Biochemist: The target is cell division protein ZapA from Synergistaceae.

Target sequence: MDEAREIRSLGDGRYTFWIGRGRYTLSTKIDSARFIRIVEDAGALVEAFPQNLGQDERLVLALLALENRVEELNDKIDALTEKFGAGGDGR

Starting minibinder: SDDIDIDDDLEEFLIELQERADEFEEILDALEAITDSDGARAIIRAIREKLQEQRRQIERFFRELT

The two are predicted to dock like this:
């Protein structure tokens, strides 16, 4: 159980890992500690949705959740633009 | 203010926005690598376009600081 959820390096930048119920293998040039964090963050988005949904459905819902977080970031940029203008203060 | 006072810590505010956008793009790349559906493609494209625009805006504000 716990071993099935572990990210494993296969060497040469190849990793096998779980996101939700899916097991994936891919190659990356990203440093291992950073890649592990990315996989954990993506997995957390997927795991926020009910386990009775299909994996493809949970992946799409995770993308929509990510889109919502990007909109929240846009709100912060809008606040910055409103306070200072579109990067043009002219001072 | 919610988190950081823009007037007092503008550079720190911009750094946090940049770090957040970088984090979101990395998560998007991971989800894209494991997703293989037409429904996801449109969502991924929309998110990537928004992130690219946000990064450009944040970089513009950084240039105004310096």
């Amino acid at each position: 159980m716990d071993e099935a959820r572990e990210i494993r390096s296969l060497g040469d930048g190849r990793y096998t890992f779980w996101i939700g119920r899916g097991r994936y293998t891919l190659s990356t040039k990203i440093d291992s500690a950073r890649f592990i964090r990315i996989v954990e963050d993506a997995g957390a988005l997927v795991e926020a949705f009910p386990q009775n949904l299909g994996q493809d459905e949970r992946l799409v819902l995770a993308l929509l959740a990510l889109e919502n977080r990007v909109e929240e970031l846009n709100d912060k940029i809008d606040a910055l633009t409103e306070k200072f203008g579109a990067g043009g203060d002219g001072r | 203010s919610d988190d950081i006072d823009i007037d007092d810590d503008l550079e720190e505010f911009l750094i946090e926005l940049q770090e957040r956008a970088d984090e979101f793009e990395e998560i998007l790349d991971a989800l894209e690598a494991i997703t293989d559906s037409d429904g996801a493609r449109a969502i991924i494209r929309a998110i990537r376009e928004k992130l690219q625009e946000q990064r450009r805006q944040i970089e513009r504000f950084f240039r105004e600081l310096t």

The effects we discuss come from structure prediction, and real binding may differ.

In round one, should the binder changes F13->Y + R48->Y + F61->L be avoided?

Structural biologist: Together, yes: predicted binding drops sharply. F13, on the binder's second helix, packs against target L80. On the third, F61 covers target L80, T81 and F84, while R48 has no lasting contact. The variant finds no reliable pose, so no single change can be blamed. The starting sequence remains the working design.

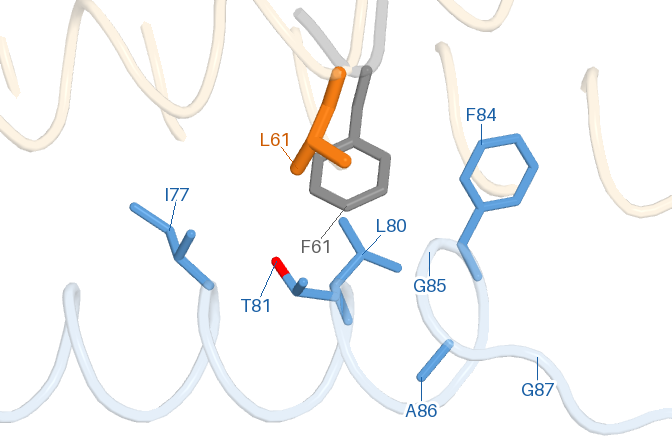
F61->L near target L80, T81 and F84, with the old side chain gray, the new one orange and target residues blue. Dashes in these pictures mark polar contacts in a single prediction; the discussion ignores those that don't recur across predictions.

Biochemist: Is D3->R + F24->E + L28->D an improvement on the working design?

Structural biologist: No, it's predicted to be a big step backward, with no dependable placement. D3 has no steady partner, but F24 lies against target L66, R69, V70 and L73, and L28 against L66. Burying two acids around that leucine may be too costly.

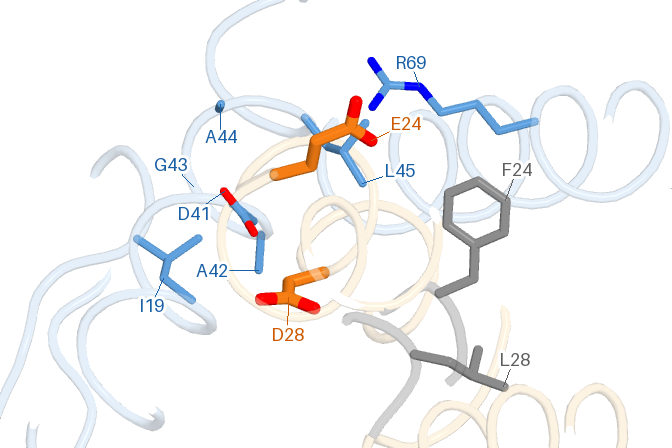
F24->E + L28->D overlaid on the earlier pose, near target D41, A42, L45 and R69.

Biochemist: E26->I + L51->A: good idea or bad idea?

Structural biologist: Bad idea; expected binding falls steeply and the pose becomes uncertain. Isoleucine cannot keep E26's salt bridge to target R34, and alanine offers less surface than L51 for packing on target V70. Either loss could matter.

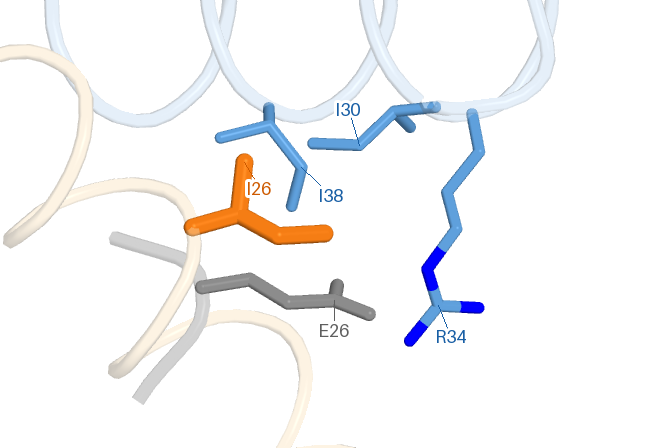
E26->I beside target I30, R34 and I38.

Biochemist: Would I34->W + F61->N disrupt binding?

Structural biologist: Yes, severely, the model predicts, and no convincing complex forms. Binder I34 nestles among target F17, I19, Y24 and L59, where tryptophan may be too bulky. Asparagine also puts a polar group where F61 meets the greasy target L80 and F84.

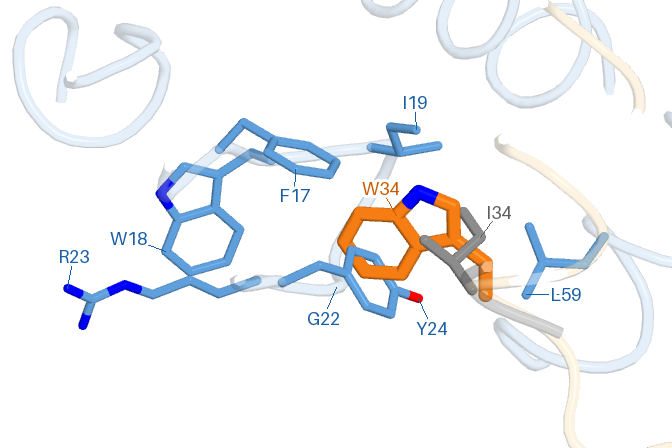
I34->W overlaid on the earlier pose, among target F17, I19, Y24 and L59.

Biochemist: How would you characterise the impact of A33->L + I44->F + L51->V on the bound state?

Structural biologist: The modelled bound state is strongly destabilised. L33 sits more firmly on target L26, while F44 and V51 keep their partners, target L63 and V70. Binder I6 and L65 gain contacts, but I27 leaves target D41 and A42, and R20 leaves target L73. The new shapes may shift how the helices sit.

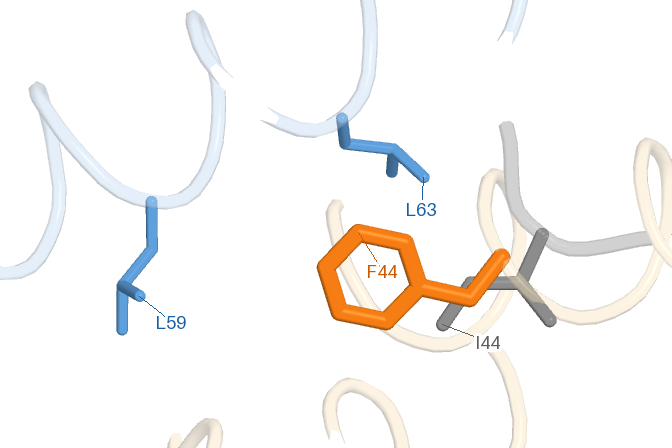
I44->F beside target L59 and L63.

Biochemist: True or false: F24->D + E26->D strengthens binding.

Structural biologist: True, predicted binding improves, and both changes enter the working design. D24 gives up target L73 but retains L66 and V70, and forms a salt bridge with R69, which phenylalanine could only lean on. D26 keeps target R34 and I38, and binder Q54 gains a hydrogen bond to target N74. The new charge pair is a plausible cause, though neither change appears alone. It also suggests round two's trouble wasn't simply having an acid at 24.

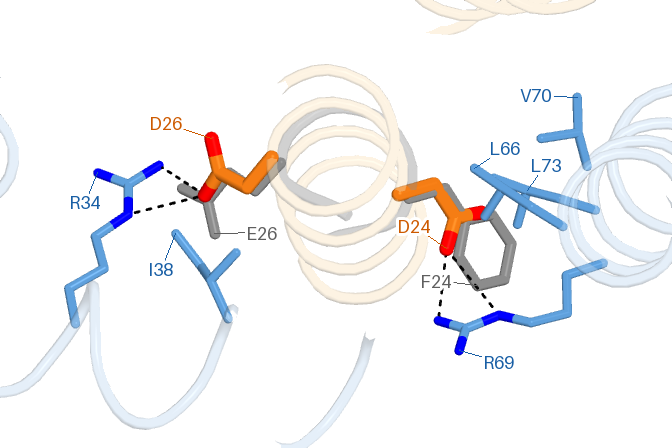
F24->D + E26->D with target R34, I38, L66, R69 and V70.

Biochemist: Should E64->Q be avoided?

Structural biologist: Not necessarily; it's predicted to be neutral. Neither side chain, near the binder's C-terminus, holds on to the target, so the charge probably matters little. E64 stays.

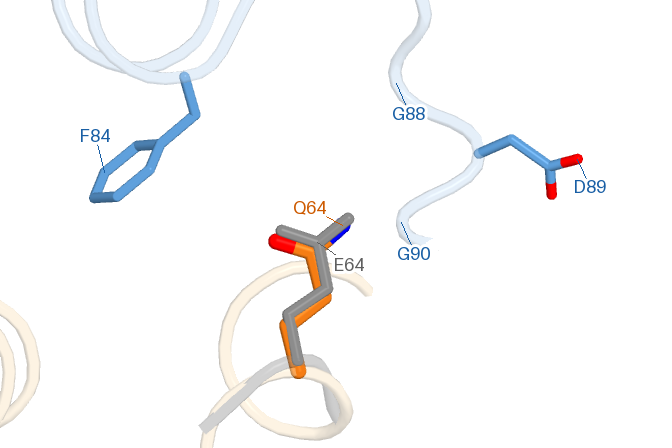
E64->Q near target F84, G88, D89 and G90.

Biochemist: Does L31->K + A33->F improve on the working design?

Structural biologist: No, it's a major predicted setback, without a trustworthy pose. Binder L31 sits against target A42, A62 and L63, a nonpolar patch that likely resists a lysine's charge. Phenylalanine might also crowd target L26, which A33 touches.

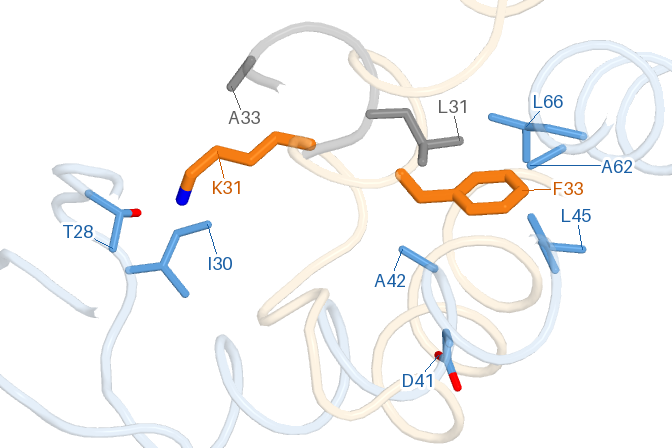
L31->K + A33->F overlaid on the earlier pose, near target I30, A42, A62 and L66.

Biochemist: R20->A + D26->E + I34->S: good idea or bad?

Structural biologist: Bad; computed affinity drops a long way. A20 still touches target L73 and removes a like charge near K76, and E26 keeps the bridge to target R34. S34 gains a backbone hydrogen bond to target Y24 but loses I19. I suspect serine underfills that hydrophobic site, though it isn't isolated.

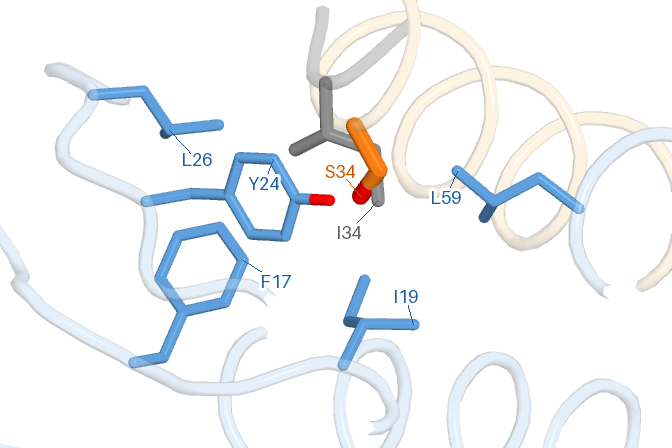
I34->S among target F17, I19, Y24 and L59.

Biochemist: Would I27->Y + K50->I + L51->Y disrupt binding?

Structural biologist: Yes, heavily, in a prediction that settles on no clear pose. Isoleucine forfeits K50's salt bridges to target E67 and E71. The tyrosines may also overfill the spaces where I27 meets target D41, A42 and L66, and L51 meets target V70.

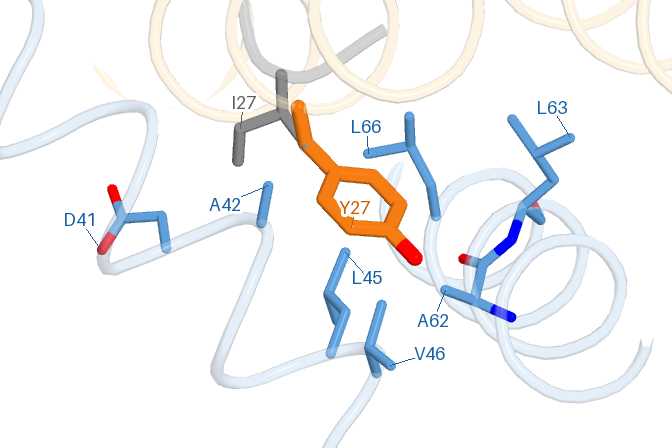
I27->Y overlaid on the earlier pose, near target D41, A42, L45 and L66.

Biochemist: What does I34->V + A40->V + I43->F do to the bound state?

Structural biologist: It's predicted to destabilise it greatly. V34 loses target L59 but picks up F17 and a backbone hydrogen bond to Y24. V40 only grazes the target, as alanine does, and F43 keeps target L63 and L64. Elsewhere binder D24, A33 and I47 let go of target V70, L26 and E67 respectively, hinting at a poorer overall fit.

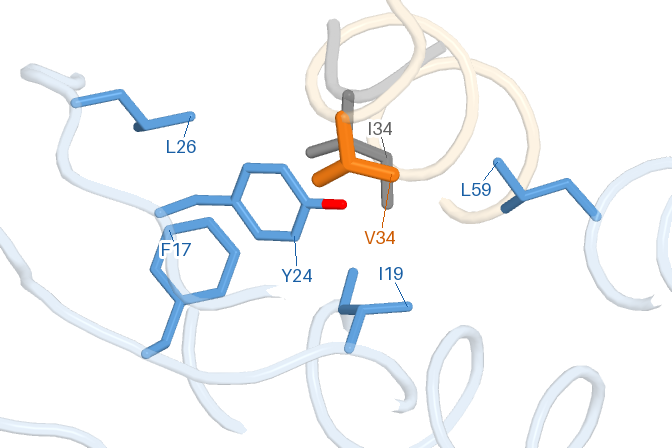
I34->V among target F17, I19, Y24 and L59.

Biochemist: True or false: I27->T strengthens binding.

Structural biologist: True, modelled binding improves, and T27 joins the working design. Isoleucine merely packs against target D41, whereas threonine hydrogen-bonds to it, keeping A42 and giving up L66. A small side chain with both a hydroxyl and a methyl seems to suit this boundary between charged and nonpolar surface.

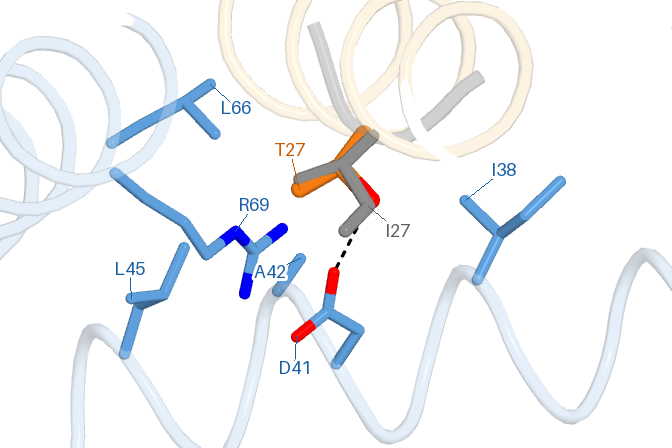
I27->T beside target D41, A42 and L66.

Biochemist: Should L10->M + L14->I + I58->Y be avoided?

Structural biologist: As a set, yes: expected binding collapses, and the binder cannot be placed reliably. L10 and L14 meet target L80, L10 also reaches F84, and binder I58 rests on target I77. The replacements are largely hydrophobic too, so shape may be the problem.

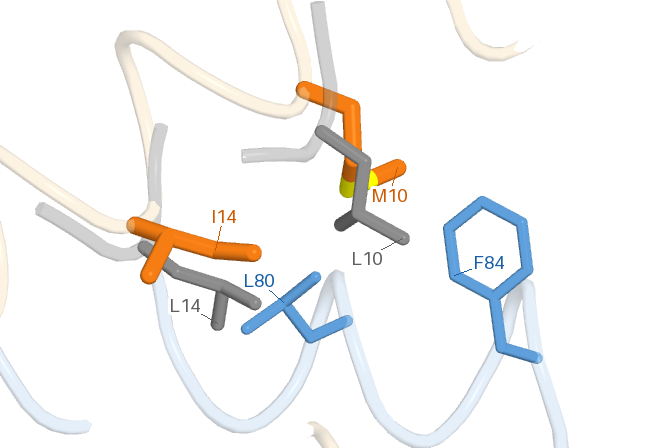
L10->M + L14->I overlaid on the earlier pose, beside target L80 and F84.

Biochemist: Is A33->E an improvement over the working design?

Structural biologist: No, it's predicted to be on par, so A33 stays. Both residues touch target L26; glutamate presumably uses its carbon stem and leaves its charge in water.

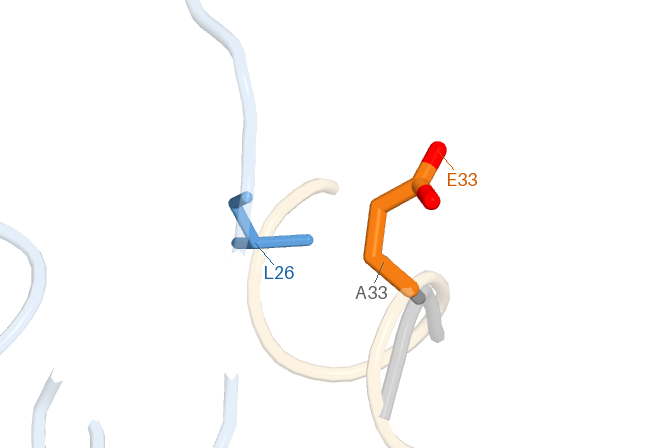
A33->E beside target L26.

Biochemist: D7->I + Q54->A + F61->L: good idea or bad idea?

Structural biologist: Good idea; predicted affinity rises, and all three enter the working design. The contacts don't readily explain it. I7, replacing a loop aspartate with no steady partner, just brushes target L80. A54 loses glutamine's hydrogen bonds to target N74 and the V70 backbone, and L61 only skims target I77, L80 and T81. Binder I47 does gain target L66, and K50 a backbone hydrogen bond to target N74, while other contacts fade. Smaller side chains may let the third helix resettle. F61->L also features in round one, so its companions may matter.

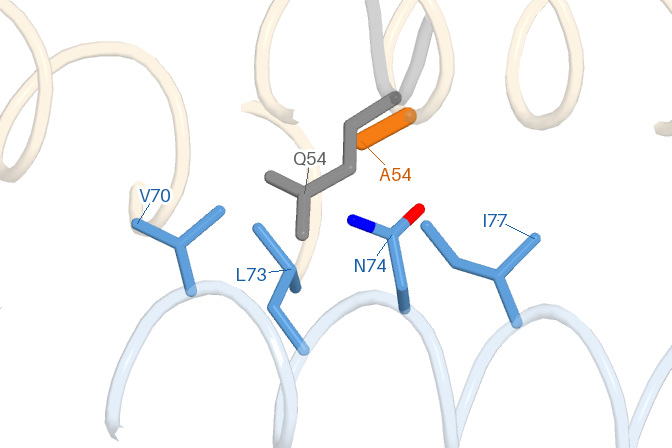
Q54->A near target V70, L73, N74 and I77.

Biochemist: Would R20->E + A30->F + A46->S disrupt binding?

Structural biologist: No, predicted binding looks undisturbed. E20 turns a like-charge encounter with target K76 into a salt bridge. F30 reaches well beyond alanine into a hydrophobic pocket including target F17, I19, F35 and V39, and S46 hydrogen-bonds to target E67. These attractive contacts bring no net gain, for no evident reason, and none of the changes is kept.

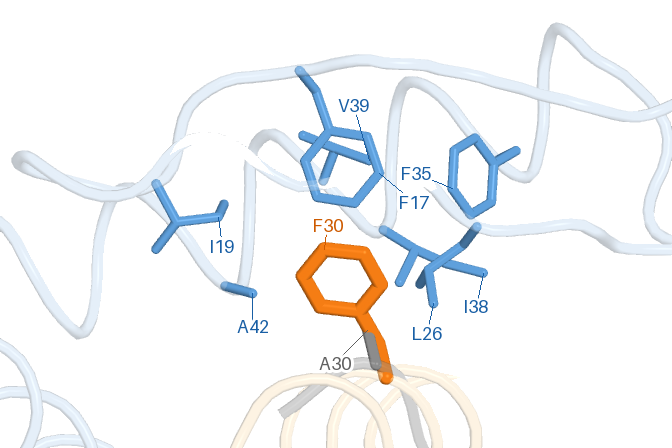
A30->F among target F17, I19, L26, F35, I38, V39 and A42.

Biochemist: How does F13->Y alone affect the bound state?

Structural biologist: The computed bound state is essentially unaltered. Either ring packs on target L80, and the hydroxyl finds no partner on the target. F13 stays, and this change looks unlikely to explain round one by itself.

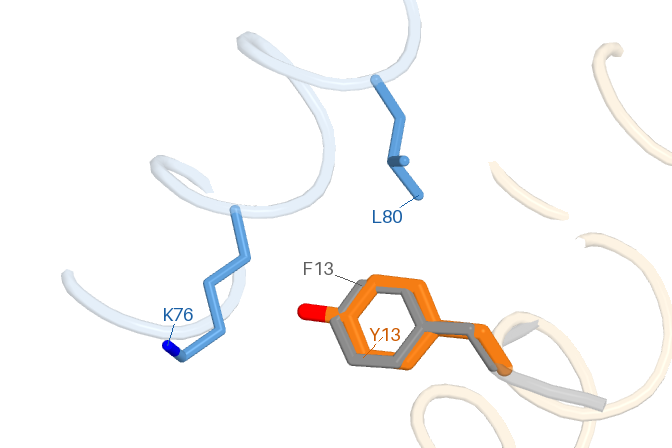
F13->Y near target K76 and L80.

Biochemist: True or false: L31->F strengthens binding.

Structural biologist: False; predicted binding is much the same, so L31 stays. Phenylalanine keeps target A42 and L63 and adds L45, V46, L59, A62 and L66. The pocket apparently accepts a larger hydrophobe without rewarding it.

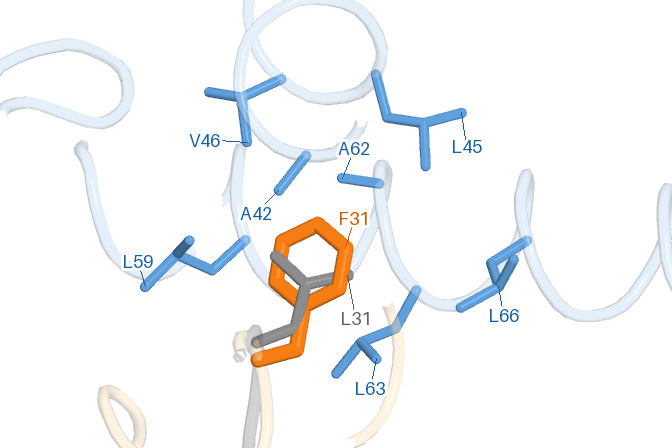
L31->F among target A42, L45, V46, L59, A62, L63 and L66.

Biochemist: Which design comes out best overall?

Structural biologist: The one from round fifteen, carrying D7->I + F24->D + E26->D + I27->T + Q54->A + F61->L. Its predicted binding is far better than the start's, with a confidently modelled interface.

Final sequence: SDDIDIIDDLEEFLIELQERADEDEDTLDALEAITDSDGARAIIRAIREKLQEARRQIERLFRELT

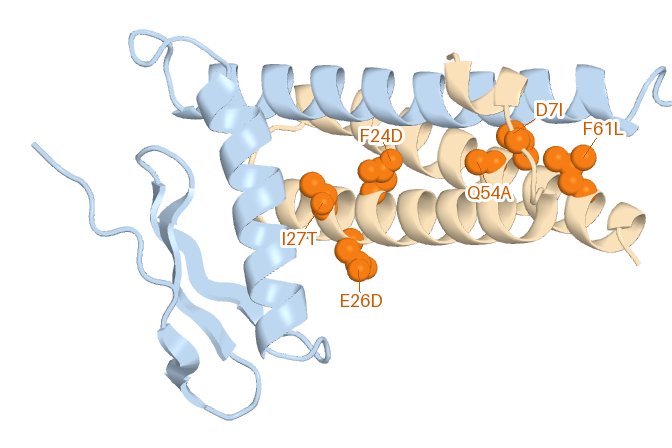
The final complex, with the target pale blue, the binder pale orange and side chains that differ from the start as orange spheres.

Biochemist: So what does this target want from a binder?

Structural biologist: The predictions favor a hydrophobic face with well-placed polar partners. Binder L28, L31, I43, I44 and I47 cover the patch around target L63 and L66, and I34 fits among target I19, Y24 and L59. Further along, binder L51, I58, L17, F13 and L10 follow target V70, I77, L73, L80 and F84.

For polar partners, they favor aspartates at binder 24 and 26 facing target R69 and R34, threonine at 27 for target D41, and lysine at 50 for target E67 and E71. Smaller residues at 54 and 61 do well alongside I7, and there is some latitude at 13, 33 and 64.

They disfavor combinations that put charge at binder 28 or 31, remove the salt bridges at 26 or 50, or replace I34 or L51, though those warnings all rest on grouped changes. Extra contacts alone, as with phenylalanine at 30 or 31, don't guarantee better predicted binding.